Mutational analysis of an antibody Fv against a Roadblock/LAMTOR2 domain

The antibody covered a mixed surface on a bacterial Roadblock/LAMTOR2 domain-containing protein. Its light chain lay along a helical face bearing methionine, leucine and several basic residues, while its heavy chain reached across neighbouring loops and strands. All structures, and all judgements of whether a mutation strengthened, weakened or maintained binding, came from computation rather than measurement.

Target sequence: MAKLDQLIREIQTELGADFLYMEVVGSDGLSIAGANLTSLDVAAVAARLTMVVKLAGKVADKLNLGEVEENLITVDKGYSLMHELGDGSYFVVLGLARDAALGVARMLMKDYSEQLWDAIPR

Starting Fv: VH: QVQLVQSGAEMKKPGSSVKVSCKASGGTFSSYIIDWVRQAPGQGLEWMGGIYTVFGITKYAEKFQGRLTITADRATNTAYMELSSLRFEDTAIYYCARVRLSGRRGDRLEYWGQGTLVTVSS VL: DIVMTQSPLSLPVTPGEPASISCRSNQSEDDLFLSLYLNWYLQRPGQSPQVLIYFADYRAPGVPDRFSGSGSGTDFTLKISRVEAEDVGVYYCMQEFQIPHTFGPGTKVDIK

Computed backbone of the complex, before any changes:
């Protein structure tokens, strides 16, 4: 938990003003760690986006497309970037400002993915 | 290999409480959900609640809210349920089940205890 | 609460023949996602339940391939392609989409 919180703070710092929220979410929809600079209900965010991640995974499996690495939802108010961790039992939800540089966010998800996975208590 | 061993059968009077234990052997509780499910004689299965063992987060069916307490002791790899204000209709076999979170990449791992008969009679 | 129903409630079978069990939810809102939370269990006589199917159609580890699940929305099916004597017991569908998690009433499969 302390290590996971530290990694989240590092990502928040690297993204600066582009960072809106980040949650580490189990496949049951439970957020286990995060930071939220918005008025959004993080429990509702986690629960609803878990449905998206699970459905995308099942579609990829049924269509034999390989492993899902990322889901992205782009809306007027920003981005929700979802990145699977480890065996897919956990994933990251990263909320970003509409003018964010997605390339930076994607790089951070790739760079931190293994550390985030290792920091989840198991 | 994980085994869940529950405490022995109990005979209880109406109005009393019962505490049932569920000990994991051959593994740890970390990163698992322990659910409690009961089965009245000749009846189907009824989910009561569960605990996310690492985080101590509990969920309860509203029907049992106020009477049911689920806890976990990580030092002994044991989960507990305590049901108070017992009634005749609480006579049932009480099961614990351990569910590991799984994504699309990982199979669902689910283990059940042997069940604990609780009989409520005058 | 989400109510799960099953059909039939009693299913006499002859070994070697197929069997099919229906499960239906009264939940219509958000039913697109219910299959992601739909499980099937078998409880053999005198034993604890064991999971057979999760995500509506994925077999749990160690479950023989004669068991298959299907369905979407509010309607789900468990099929046994060729029933064996060891398949006797009560089959339950179960949803973990909403709290409280709920089971169907069970389908008793027995040799006729």
């Amino acid at each position: 938990m302390a290590k996971l919180d530290q990694l989240i703070r590092e990502i928040q710092t690297e993204l600066g003003a582009d960072f809106l929220y980040m949650e580490v979410v189990g496949s049951d929809g439970l957020s286990i760690a995060g930071a939220n600079l918005t008025s959004l209900d993080v429990a509702a965010v986690a629960a609803r986006l878990t449905m998206v991640v699970k459905l995308a995974g099942k579609v990829a499996d049924k269509l034999n497309l390989g492993e899902v690495e990322e889901n992205l939802i782009t809306v007027d108010k920003g981005y929700s970037l979802m990145h699977e961790l480890g065996d897919g039992s956990y994933f990251v939800v990263l909320g970003l400002a509409r003018d964010a540089a997605l390339g930076v966010a994607r790089m951070l998800m790739k760079d931190y993915s293994e550390q985030l996975w290792d920091a989840i208590p198991r | 290999q994980v085994q869940l061993v529950q405490s022995g059968a109990e005979m209880k009077k109406p109005g009393s409480s019962v505490k049932v234990s569920c000990k994991a052997s051959g593994g740890t509780f970390s990163s698992y959900i322990i659910d409690w499910v009961r089965q009245a004689p000749g009846q189907g299965l009824e989910w009561m609640g569960g605990i996310y063992t690492v985080f101590g987060i509990t969920k309860y069916a509203e029907k049992f809210q106020g009477r049911l307490t689920i806890t976990a002791d990580r030092a002994t790899n044991t989960a507990y349920m305590e049901l108070s204000s017992l009634r005749f209709e609480d006579t049932a076999i009480y099961y614990c089940a351990r569910v590991r979170l799984s994504g699309r990449r990982g199979d669902r791992l689910e283990y059940w205890g042997q069940g604990t008969l609780v009989t409520v009679s005058s | 609460d989400i109510v799960m129903t099953q059909s039939p409630l009693s299913l006499p079978v002859t070994p070697g023949e197929p069997a099919s069990i229906s499960c239906r939810s009264n939940q219509s809102e958000d039913d697109l996602f219910l299959s992601l939370y739909l499980n099937w269990y078998l409880q053999r006589p005198g034993q604890s339940p064991q999971v057979l199917i999760y995500f509506a159609d994925y077999r749990a580890p160690g479950v023989p391939d004669r068991f298959s699940g299907s369905g979407s929305g509010t309607d789900f099916t468990l099929k046994i392609s060729r029933v064996e004597a060891e398949d006797v017991g009560v089959y339950y569908c179960m949803q973990e989409f909403q709290i409280p998690h709920t089971f169907g009433p069970g389908t008793k499969v027995d040799i006729k």

Numbering is sequential along each chain. Antibody residues are labelled heavy-chain or light-chain, and unlabelled residues belong to the target. Each candidate was made from and compared with the parent sequence, the best design up to that point.

1. Heavy-chain p.Gly106Asn altered a CDR-H3 residue with no persistent target contact. Predicted binding was essentially unchanged, and the parent sequence was kept. The asparagine did not engage the target either.

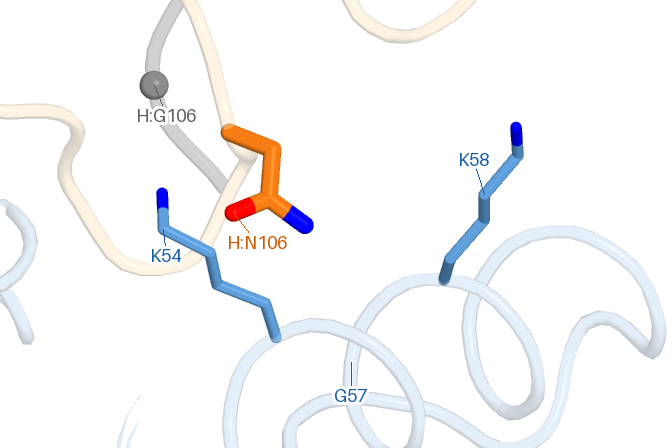
Heavy-chain p.Gly106Asn near Lys54, Gly57 and Lys58, with the old binder overlaid on the new pose (old side chain gray, new orange, target blue). Dashes in these pictures mark polar contacts in a single prediction; the description keeps to bonds found in a majority of the models.

2. Heavy-chain p.Leu101Glu + p.Arg105Gly accompanied light-chain p.Tyr37Val. The leucine had rested against Asp28 and Tyr90, the arginine had grazed Glu67, and the CDR-L1 tyrosine had contacted Lys54. The candidate scored far below the parent sequence. It could not be placed reliably, so repulsion between glutamate and Asp28 remained conjecture.

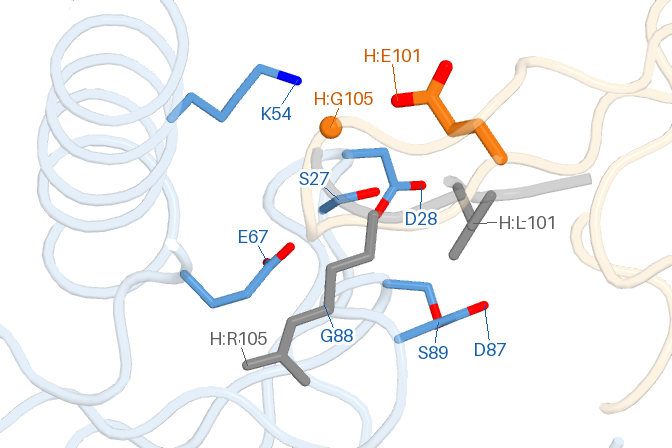
Heavy-chain p.Leu101Glu + p.Arg105Gly overlaid on the earlier pose, near Ser27, Asp28 and Glu67.

3. Heavy-chain p.Leu101Thr + light-chain p.Tyr37Gln replaced the same leucine (on Asp28 and Tyr90) and tyrosine (on Lys54). The pair was predicted to bind worse. Threonine only brushed Ser27 and Ser89, and glutamine Met51 and Lys54, suggesting that lost packing was responsible.

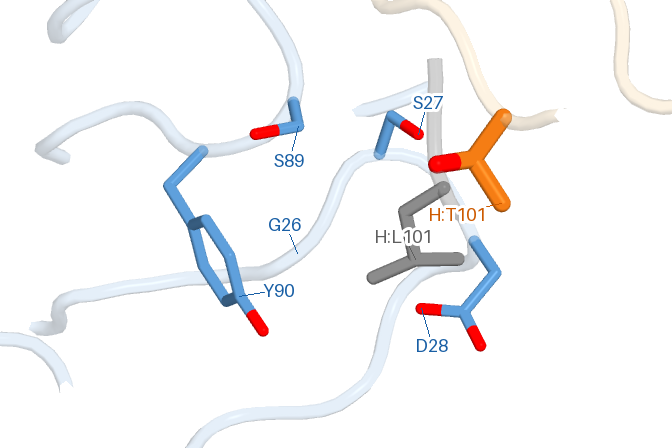
Heavy-chain p.Leu101Thr beside Ser27, Asp28, Ser89 and Tyr90.

4. Heavy-chain p.Ser102Tyr enlarged a CDR-H3 residue that had scarcely reached Ser27 and Ser89. It scored about level with the parent sequence and was not retained. Its backbone hydrogen bond to Ser27 may have been offset by light-chain Phe55 losing contact with Lys54.

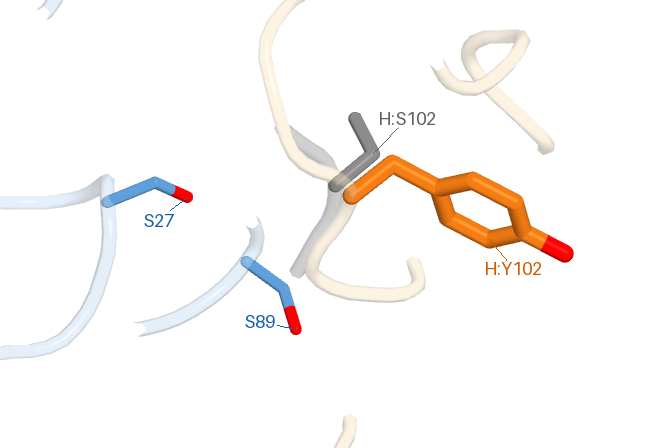
Heavy-chain p.Ser102Tyr beside Ser27 and Ser89.

5. Heavy-chain p.Gly103Asp changed a CDR-H3 glycine that had skimmed Asp87, Gly88 and Ser89. Modelled binding stayed about the same, and the parent sequence stood. Aspartate lay against Asp87, where like charges perhaps cancelled the benefit of new salt bridges from neighbouring heavy-chain arginines.

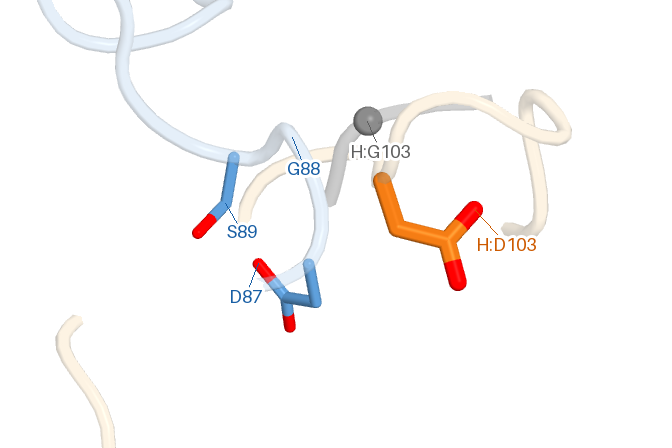
Heavy-chain p.Gly103Asp beside Asp87, Gly88 and Ser89.

6. Heavy-chain p.Gly103Leu replaced the same loosely contacting glycine. The modelled interface improved greatly, and this became the parent sequence. Leucine nestled among Ser27, Val53, Glu84, Gly88 and Phe91, and its backbone hydrogen-bonded to Ser27 and the Gly88 backbone. Heavy-chain Arg104 also paired with Glu84. The gain plausibly came from anchoring a flexible loop in this partly hydrophobic recess.

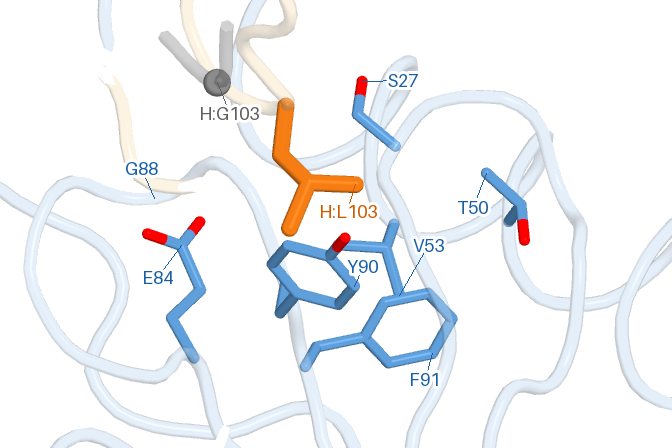
Heavy-chain p.Gly103Leu with Ser27, Val53, Glu84, Gly88 and Phe91.

7. Heavy-chain p.Phe29Val + p.Ser102Gly removed a CDR-H1 ring that had grazed Arg122 and a serine whose backbone now bonded to Ser27. The candidate was predicted to bind much worse. Valine made no lasting contact, and both the glycine and heavy-chain Leu103 lacked bonds to Ser27. Either mutation could have loosened its loop.

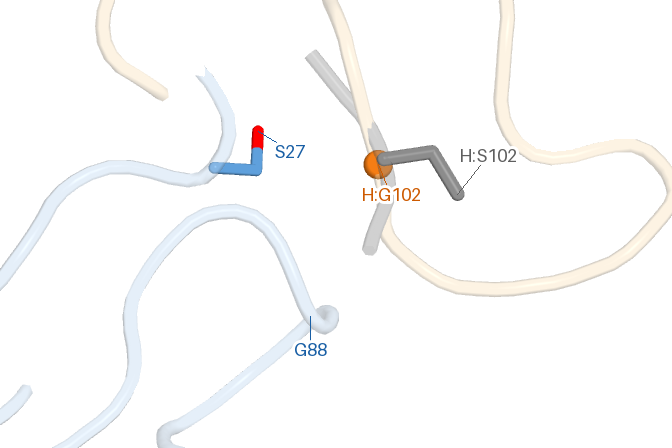
Heavy-chain p.Ser102Gly beside Ser27 and Gly88.

8. Heavy-chain p.Phe55Tyr added a hydroxyl to a CDR-H2 ring lying on Ile32 and Pro121. The prediction hardly moved, and the mutation was set aside. Tyrosine kept those contacts, reached Met1, and hydrogen-bonded to Tyr90 and the Pro121 backbone. These bonds may merely have repaid the cost of displacing water.

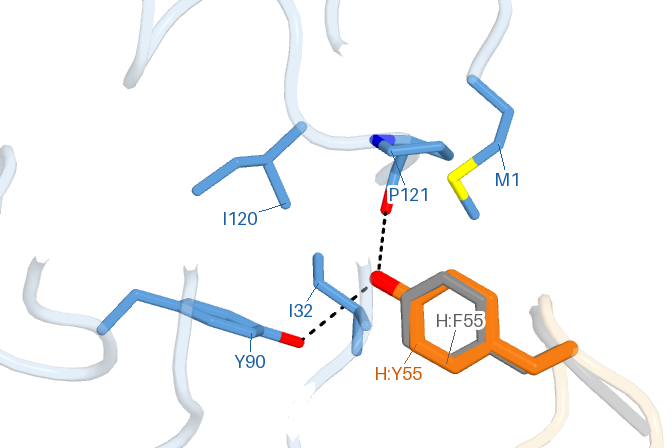
Heavy-chain p.Phe55Tyr with Met1, Ile32, Tyr90 and Pro121.

9. Light-chain p.Tyr37Lys + p.Phe55Asp + p.Tyr58Asp put charges in place of rings that together had contacted Met51, Lys54, Lys58 and Asp61. The mutations were predicted to destabilize the complex severely. The lysine still touched Met51 but approached the like-charged Lys54. Light-chain Asp55 formed a salt bridge with Lys54, while light-chain Asp58 disengaged. Charge pairing apparently could not make up for repulsion and lost aromatic packing.

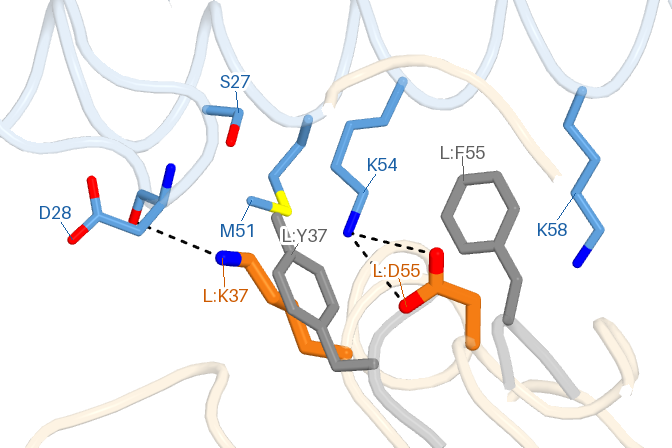
Light-chain p.Tyr37Lys + p.Phe55Asp near Met51, Lys54 and Lys58.

10. Heavy-chain p.Lys59Arg exchanged a CDR-H2 lysine in marginal contact with Asp28. Predicted binding was preserved, and the parent sequence remained. Arginine formed a salt bridge with Asp28, so the contacts did not explain the absence of a gain.

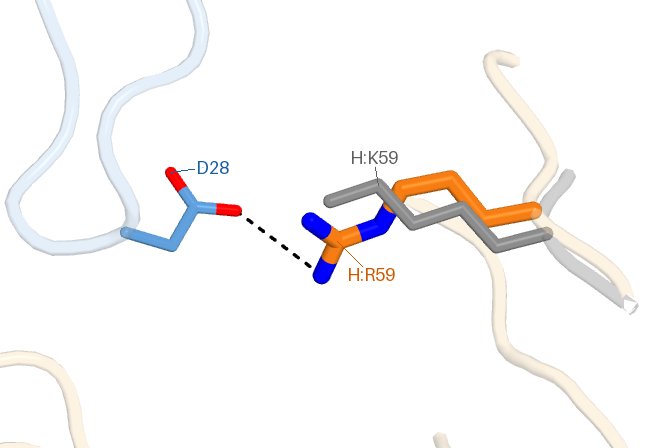
Heavy-chain p.Lys59Arg beside Asp28.

11. Heavy-chain p.Phe29Asp + p.Phe55Ile + p.Leu103Ser altered the ring near Arg122, the ring on Ile32 and Pro121, and the leucine in the recess. The candidate scored on a par with the parent sequence and was not adopted. Aspartate and isoleucine kept their predecessors' contacts, while serine retained the Gly88 backbone bond and hydrogen-bonded to Glu84. Polar anchoring may thus have substituted for leucine packing, although compensation elsewhere was possible.

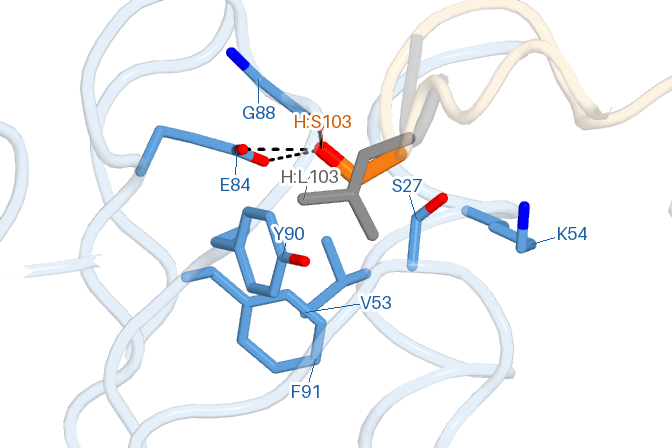
Heavy-chain p.Leu103Ser with Val53, Glu84, Gly88 and Phe91.

12. Heavy-chain p.Phe55Tyr + p.Arg105Ser came with light-chain p.Asp30Phe in CDR-L1. The old phenylalanine had covered Ile32 and Pro121, the arginine had paired with Asp61, and the aspartate with Arg48. The combination was predicted to bind better and became the parent sequence. Tyrosine added a hydrogen bond to Tyr90, serine made no sustained contact, and the new phenylalanine lay across Arg48 and Met51. Because the tyrosine alone had been neutral, the gain probably required at least one other mutation, perhaps through broader nonpolar coverage of the helix.

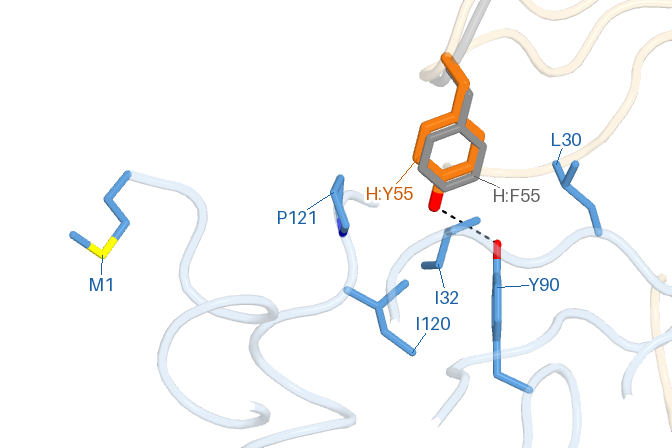
Heavy-chain p.Phe55Tyr with Leu30, Ile32, Tyr90 and Pro121.

13. Heavy-chain p.Tyr52Arg + p.Leu109Ile replaced a CDR-H2 tyrosine that had touched Leu30 and hydrogen-bonded to Asp28, and a CDR-H3 leucine without regular target contact. The pair was predicted to stabilize the complex and was carried forward. Arginine kept the Leu30 contact, formed a salt bridge with Asp28 and hydrogen-bonded to Tyr90, whereas isoleucine stayed off the target. Charge complementarity was a plausible cause, but neither mutation was tested alone.

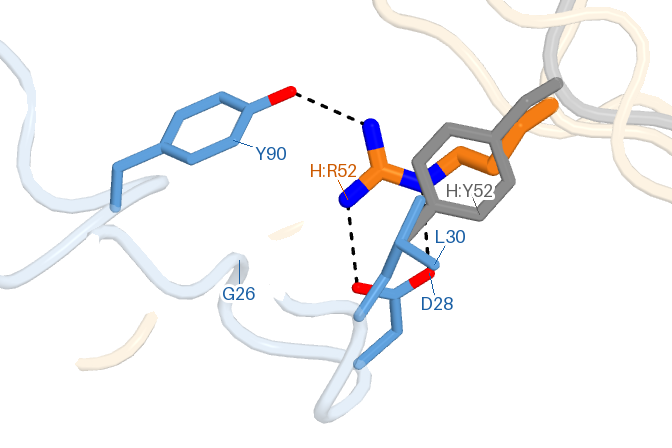
Heavy-chain p.Tyr52Arg with Asp28, Leu30 and Tyr90.

14. Light-chain p.Phe30Met + p.Tyr37Ser removed one ring from Arg48 and Met51 and another from Met51 and Lys54. By the model, the candidate was less likely to bind. Neither replacement held contact with the target, suggesting that this part of the helix suited broad, rigid side chains.

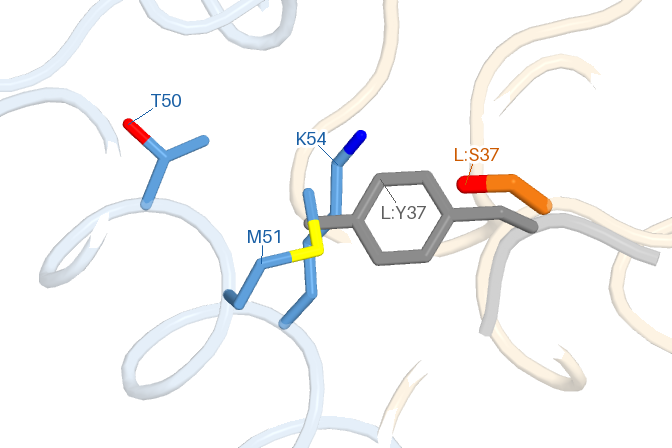
Light-chain p.Tyr37Ser beside Thr50, Met51 and Lys54.

15. Heavy-chain p.Ser102Ala + light-chain p.Leu36Asn changed the serine bonded to Ser27 and a CDR-L1 leucine seated on Lys54, Leu55 and Lys58. The modelled interface deteriorated sharply. Alanine preserved the backbone bond, whereas asparagine traded the packing for a hydrogen bond to Lys58. Lost hydrophobic contact was the likelier cause, though it was not isolated.

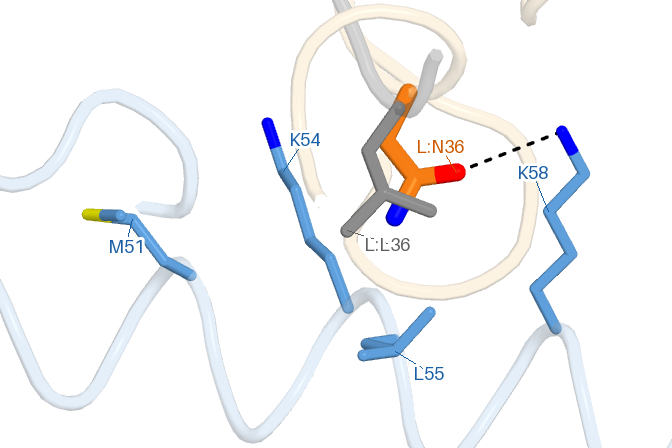
Light-chain p.Leu36Asn with Met51, Lys54, Leu55 and Lys58.

16. Heavy-chain p.Ser102Pro replaced only the serine bonded to Ser27. It scored far below the parent sequence. Proline merely brushed Ser27 and Lys54, and several CDR-H2 contacts disappeared. Its missing amide hydrogen and constrained ring probably broke the backbone bond and shifted the loop.

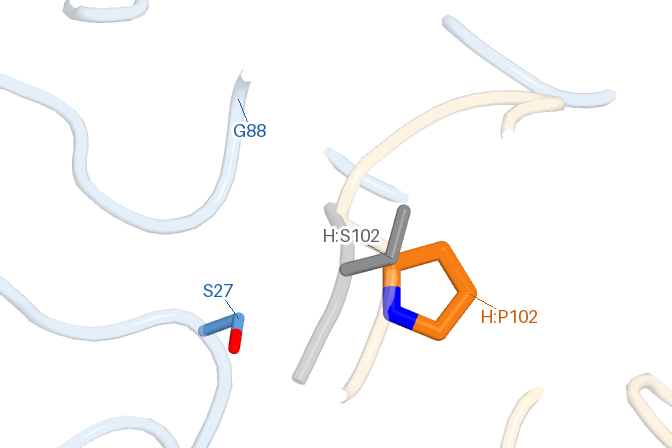
Heavy-chain p.Ser102Pro beside Ser27 and Gly88.

17. Light-chain p.Asp57Lys + p.Tyr58Lys altered CDR-L2, where the aspartate had paired with Lys58 and Lys62, and the tyrosine had lain on Lys58 and hydrogen-bonded to Asp61. Predicted binding was much worse. Neither new lysine engaged the target, consistent with repulsion from the basic helix and lost ring packing.

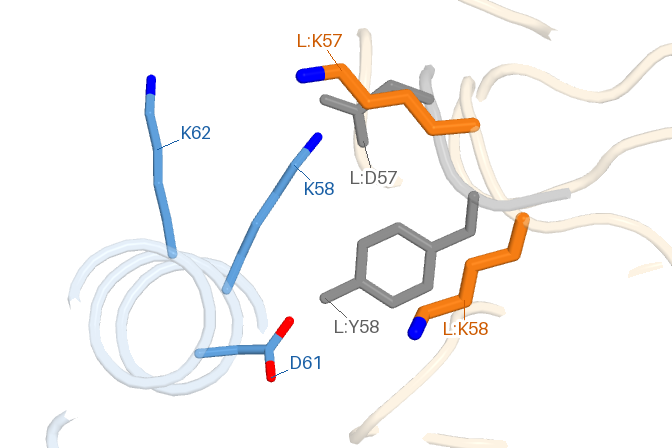
Light-chain p.Asp57Lys + p.Tyr58Lys near Lys58, Asp61 and Lys62.

Candidate 13 was the best overall, with a confidently modelled interface and predicted binding far better than that of the starting Fv. It carried heavy-chain p.Tyr52Arg + p.Phe55Tyr + p.Gly103Leu + p.Arg105Ser + p.Leu109Ile and light-chain p.Asp30Phe.

Final Fv: VH: QVQLVQSGAEMKKPGSSVKVSCKASGGTFSSYIIDWVRQAPGQGLEWMGGIRTVYGITKYAEKFQGRLTITADRATNTAYMELSSLRFEDTAIYYCARVRLSLRSGDRIEYWGQGTLVTVSS VL: DIVMTQSPLSLPVTPGEPASISCRSNQSEFDLFLSLYLNWYLQRPGQSPQVLIYFADYRAPGVPDRFSGSGSGTDFTLKISRVEAEDVGVYYCMQEFQIPHTFGPGTKVDIK

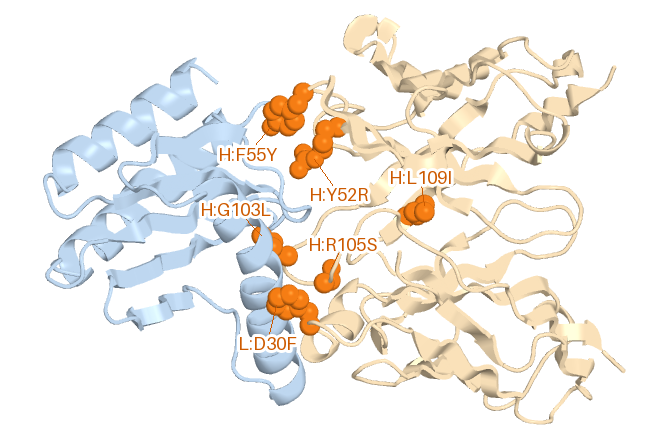
The final complex, with the target pale blue, the binder pale orange and side chains differing from the start as orange spheres.

The predictions favoured a CDR-H3 anchored between Ser27 and Gly88. Leucine at heavy-chain position 103 gave the only gain traceable to a single mutation, although serine was tolerated there in combination. Heavy-chain Leu101 and Ser102 were best retained, with proline at the latter especially disfavoured. In CDR-H2, the preferred design placed heavy-chain Arg52 against Asp28 and a bulky, largely nonpolar residue at heavy-chain position 55 over Ile32 and Pro121.

Along the helix, the predictions favoured aromatic residues at light-chain positions 30, 37, 55 and 58, a hydrophobic light-chain Leu36, and an acidic light-chain Asp57 facing Lys58 and Lys62, although all of this evidence came from combined mutations. The changes to avoid were positive charges beside the target's lysines and small or polar replacements for these light-chain packing residues. An added hydrogen bond or salt bridge did not by itself ensure better predicted binding.